The target was an AFP-like domain-containing protein from Azoarcus taiwanensis.

Target sequence: MLGHTDKTPTPAELEVRIAARRSLTIARDIPSGHTLTRADLCLMRPGDGLPPVMLDQIIGRTVRHDMSPGDTLKAEDLV

Starting minibinder: HPSEKLKKLILEILEEDLKMYKEFRKEGMSMTKLSLKQQKEFIKYLGKLVGISDEELGIDDYDDDDLDDDELYDIIIKIIEKMIKKIKNQ

Structure prediction before any mutation:
Amino acid sequence: MLGHTDKTPTPAELEVRIAARRSLTIARDIPSGHTLTRADLCLMRPGDGLPPVMLDQIIGRTVRHDMSPGDTLKAEDLV
Amino acid sequence: HPSEKLKKLILEILEEDLKMYKEFRKEGMSMTKLSLKQQKEFIKYLGKLVGISDEELGIDDYDDDDLDDDELYDIIIKIIEKMIKKIKNQ
């Protein structure tokens, strides 16, 4: 009867971990060719885009197409 | 009755969120009404898992569209801090 729940998260714990992930997200309308600044970015769920820890690597990069508020930022969006 | 393990996980997530918002505020990351709304929905979700109501957290304070980034950061940081305090006091 002594299960070690530490080995395997419960379905509820796994669901919470997935739901908690955030992505770097576009905060305003930006045109193709725009160079990203911190003011262009926010954090939003879902965690399907670049993770927040990449912020410093993203600042100064250029977007390859128009983007809108709420678009999660992915590697293919950058030049 | 949420398990102590689940409550500990939720606390870890909230404390990481709090630290991150404080750091990103200093770094000039944008805070939007959409971002605040989504974070409120996540806090409501976590509150249900640990038995803390929206009223206890003050989540239903609504703003007009006139809040700046600092004011939006103030709101989300307060809500997170209050939730952490409530969970720890259970």

All structures and outcomes here came from computational prediction, not measurement, and may not reflect real binding.

## Step 1: K5R

Per the model, K5R, in the binder's first helix, probably did not alter affinity. The lysine had rested against target E13 and formed a salt bridge with it. Arginine did both and added a hydrogen bond to the backbone of target T8, to no evident benefit. The starting design remained the current lead.

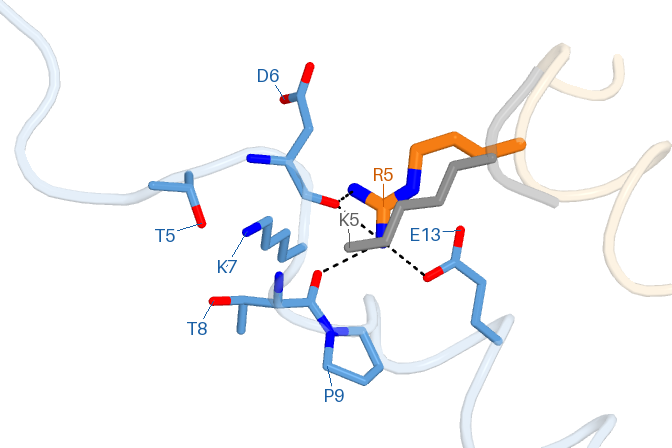
K5R, with the old side chain in gray, the new one in orange, and target residues including T8 and E13 in blue. The close-ups each come from a single predicted structure, whose polar contacts are dashed; the description keeps to bonds found in a majority of the models.

## Step 2: L49A

With L49A applied in the second helix, binding was presumably maintained. The leucine had only grazed target V16, so little was lost when alanine made no steady contact. Binder Y45 also picked up target A19. The substitution was not kept.

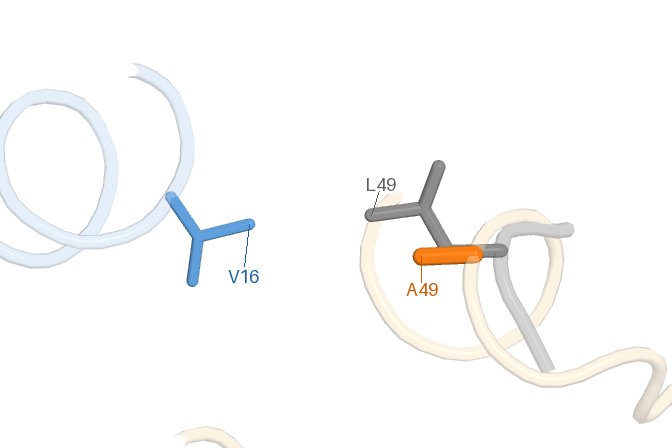
L49A beside target V16.

## Step 3: I10L

The predicted binding call for I10L was no change. In the first helix, isoleucine and leucine alike just brushed target V16, and binder L6 lost its contact with target E13 at no apparent cost. The current lead stood.

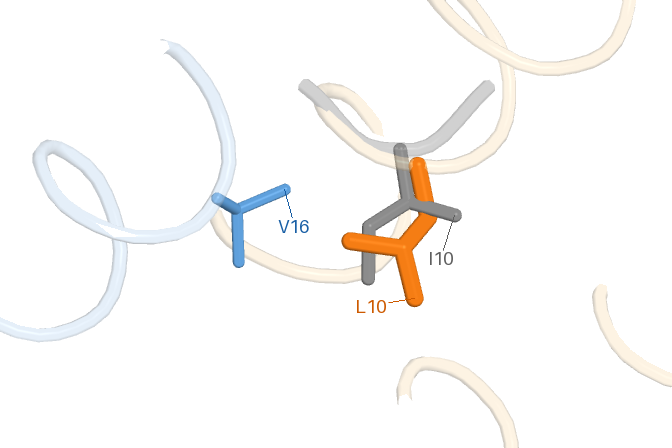
I10L beside target V16.

## Step 4: S35G

S35G, in the second helix, was computed to be neutral for binding. Serine had hydrogen-bonded to the backbone of target L43, whereas glycine merely skimmed target M44. That bond seemed to be worth little, and glycine was not adopted.

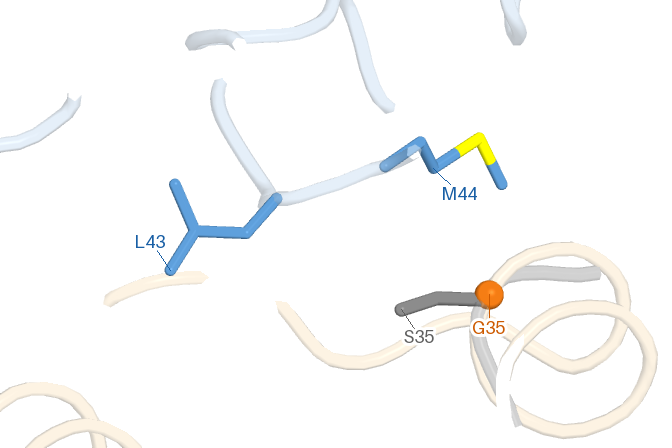
S35G with target L43 and M44.

## Step 5: L9K

L9K was a predicted loss for binding. From the first helix, leucine had nestled against target E13, V16 and R17. Lysine held only E13 and brought its positive charge close to R17. Lost hydrophobic contact and repulsion likely outweighed a new contact between binder I13 and target V16, and leucine stayed.

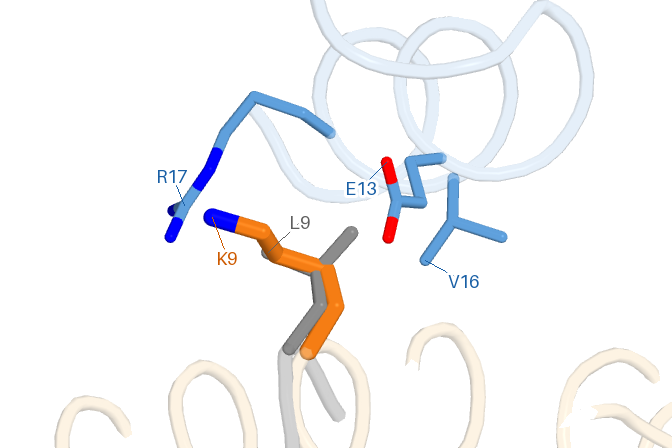
L9K among target E13, V16 and R17.

## Step 6: L9R

Per the model, L9R probably lowered affinity. Arginine lay against target R17, like charge beside like charge, and gave up leucine's contacts with E13 and V16. Both cations thus suggested that this spot preferred a nonpolar side chain, and again leucine stayed.

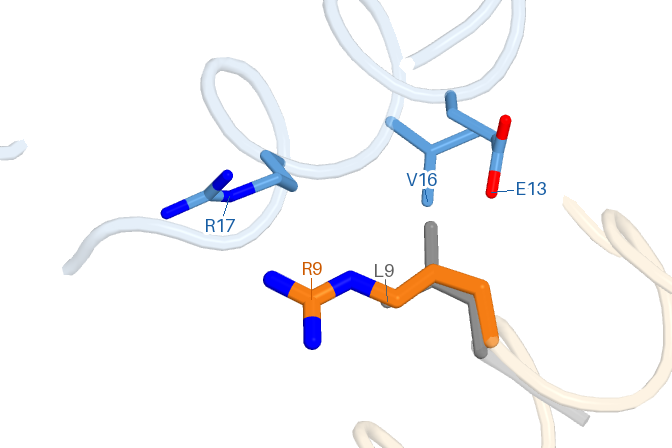
L9R among target E13, V16 and R17.

## Step 7: S35A

With S35A applied, binding was presumably enhanced. Alanine traded serine's hydrogen bond to the target L43 backbone for close contact with target M44. A methyl group plausibly suited that greasy methionine, supplying packing that glycine could not, without a hydroxyl to strip of water. This design became the current lead.

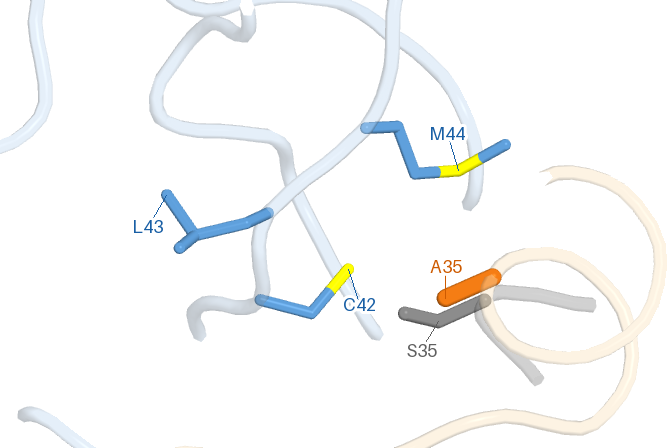
S35A facing target C42, L43 and M44.

## Step 8: A35T

The predicted binding call for A35T was a large loss. Threonine restored the hydrogen bond to target L43 but surrendered the fit against M44, and binder F24 came away from target P52. Serine had made the same bond at less cost, so threonine's branched bulk may have been too much here. Alanine was retained.

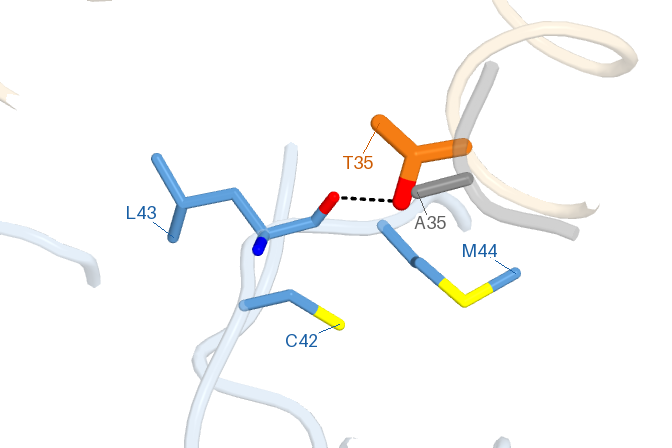
A35T facing target C42, L43 and M44.

## Step 9: Q39T

Q39T, in the second helix, was expected to be neutral for binding. Glutamine had hydrogen-bonded to target R45, which the shorter threonine hardly reached. The bond appeared dispensable, perhaps because other binder residues also held R45. The current lead kept its glutamine.

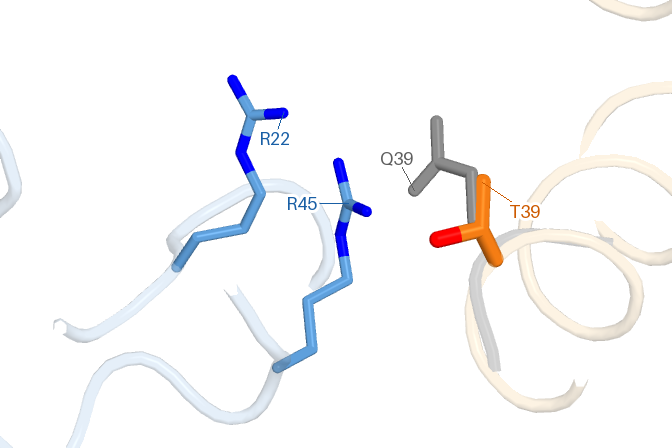
Q39T near target R22 and R45.

## Step 10: L49F

L49F was a loss for modelled binding. Where leucine had grazed target V16, the ring settled against A12, E15 and V16, and binder Y45 gained contacts with target E15 and A19. But across the interface, binder F24 lost target P52 and L55, and binder M29 lost target C42. The bulkier residue seemed to have shifted the binder, improving one end at the other's expense. It was dropped.

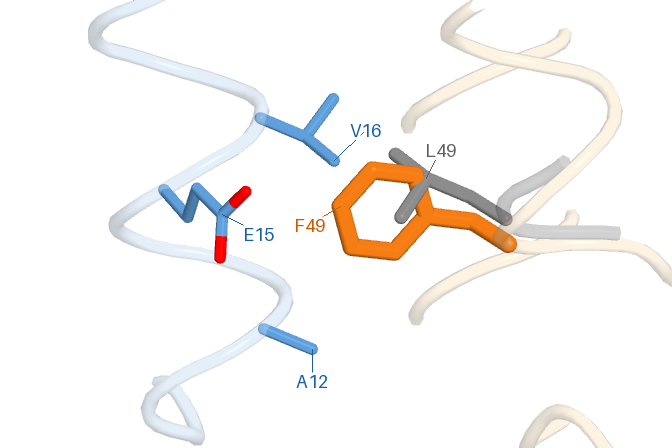
L49F with target A12, E15 and V16, the old binder laid onto the new pose.

## Step 11: E27Q

Per the model, E27Q, late in the first helix, probably left affinity unchanged. Glutamate had formed a salt bridge with target R38 while sitting near the like-charged target D56. Glutamine hydrogen-bonded to R38 instead, so losing an attraction and a repulsion together may have evened out. The current lead was unchanged.

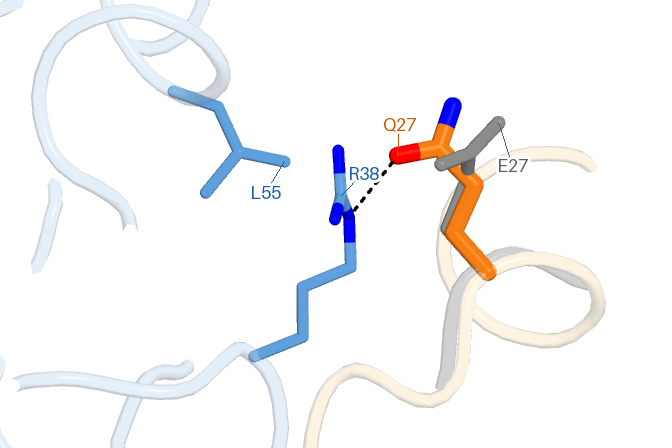
E27Q with target R38 and L55.

## Step 12: K5R/M20Y

With K5R/M20Y applied in the first helix, binding was presumably strengthened. Arginine kept the lysine's links to target E13 and to the backbone of D6 and T8, though it no longer leaned on D6. Methionine had lain against target R22, L43 and P52, and tyrosine covered the nonpolar L43 and P52. Meanwhile, R22 gained a hydrogen bond to the backbone of binder I13, along with packing and a salt bridge from binder E16.

K5R alone had looked neutral earlier, which pointed toward the tyrosine and the rearrangement around R22, but M20Y was never tried alone. Both substitutions entered the current lead.

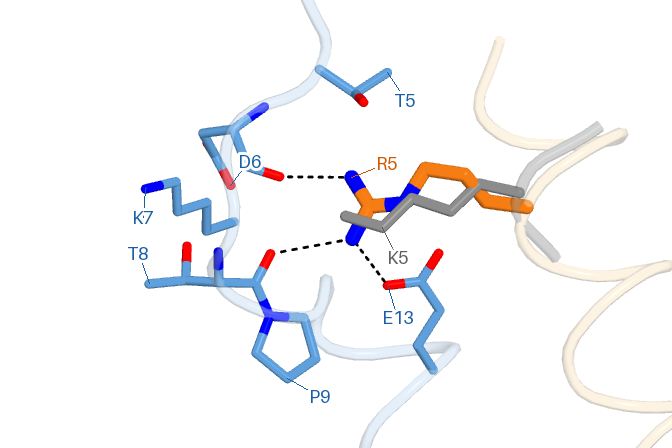
K5R, from the paired substitution, with target D6, T8 and E13.

## Step 13: Q38N

The predicted binding call for Q38N, in the second helix, was a gain. Like glutamine, asparagine sat against target M44 and R45 and hydrogen-bonded to the R45 backbone, so its own contacts did not explain the result. The shorter amide may have let the binder settle closer, since binder Y20 now reached target R22 and binder Y45 reached target A19. This became the current lead.

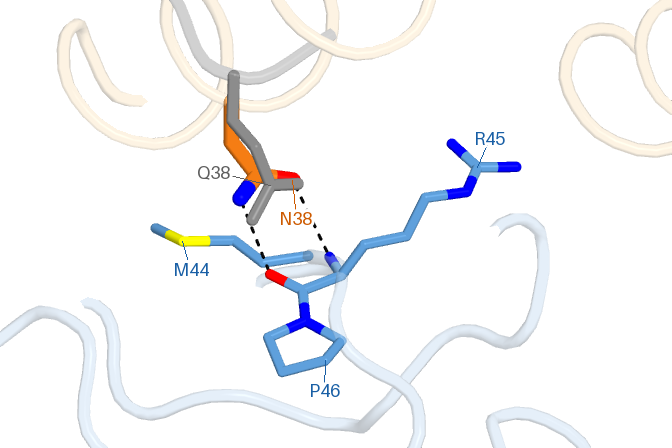
Q38N with target M44, R45 and P46.

## Step 14: A35L

A35L was computed to be strongly unfavorable for binding. Leucine still met target M44, as alanine had, but binder I13 and E16 lost their hold on target R22. As with threonine, extra bulk likely disturbed the fit beyond its own site, so being nonpolar was not enough. Alanine stayed.

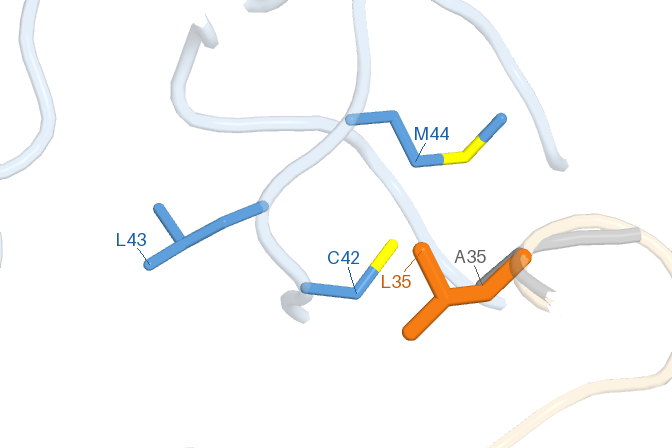
A35L facing target C42, L43 and M44.

## Step 15: L34I/A35P

L34I/A35P was a large predicted loss for binding. Isoleucine preserved leucine's contact with target M44, but proline, unlike alanine, only skimmed M44 and nearby G70. Binder I13 and E16 again let go of target R22. Proline can distort a helix and was the likelier cause, though the substitutions were not separated. Neither was kept.

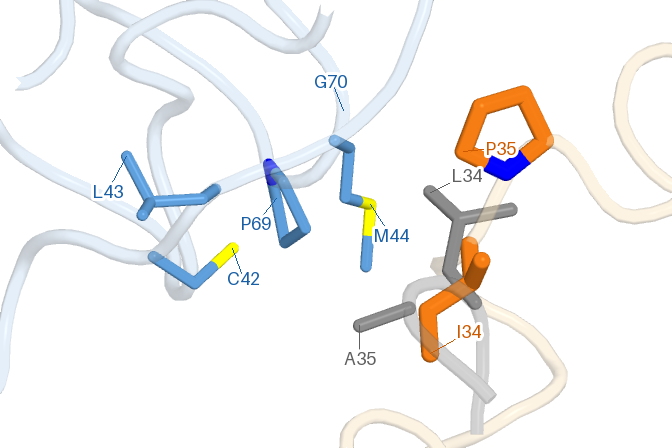
L34I/A35P with target residues including M44 and G70.

## Step 16: R5A

Per the model, R5A probably made no difference to affinity. Alanine gave up the salt bridge to target E13 and the hydrogen bonds to the D6 and T8 backbone, keeping just a faint touch on E13. Those polar links apparently added little, perhaps because water could replace them. Arginine stayed in the current lead.

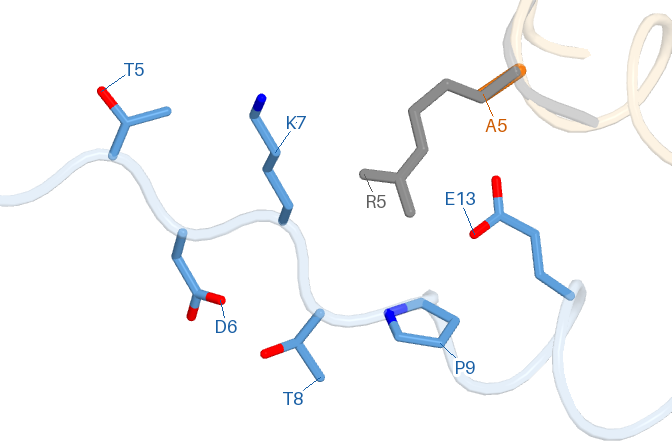
R5A with target D6, T8 and E13.

## What the predictions favored

The best design came from step 13. It carried K5R/M20Y/S35A/Q38N and was predicted to bind far better than the start, with a confidently modelled interface.

Final sequence: HPSERLKKLILEILEEDLKYYKEFRKEGMSMTKLALKNQKEFIKYLGKLVGISDEELGIDDYDDDDLDDDELYDIIIKIIEKMIKKIKNQ

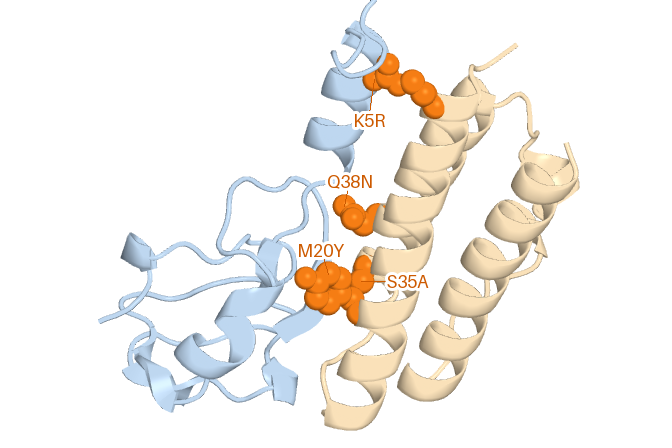
The final complex, with the target in pale blue, the binder in pale orange, and side chains that differ from the start as orange spheres.

So what did this target want? The predictions favored nonpolar contact along its helix, where binder L9, I13, F42 and Y45 covered V16, A19 and A20. Binder Y20, F24 and M29 covered a further patch made of target L41, C42, L43, P52 and L55, while the acidic binder E16 and D17 paired with target R22, and D17 also with R45. Of these binder positions, only 9 and 20 were varied, so the rest were supported by modelled contacts alone.

Near target M44, the predictions favored compact side chains: alanine at binder position 35 and asparagine at 38. They were tolerant of the substitutions tried at binder positions 5, 10, 27 and 39, even when a salt bridge or hydrogen bond disappeared. They argued against positive charge at binder position 9, anything larger than alanine at 35, and a bulky ring at 49, where new local contacts came with losses elsewhere.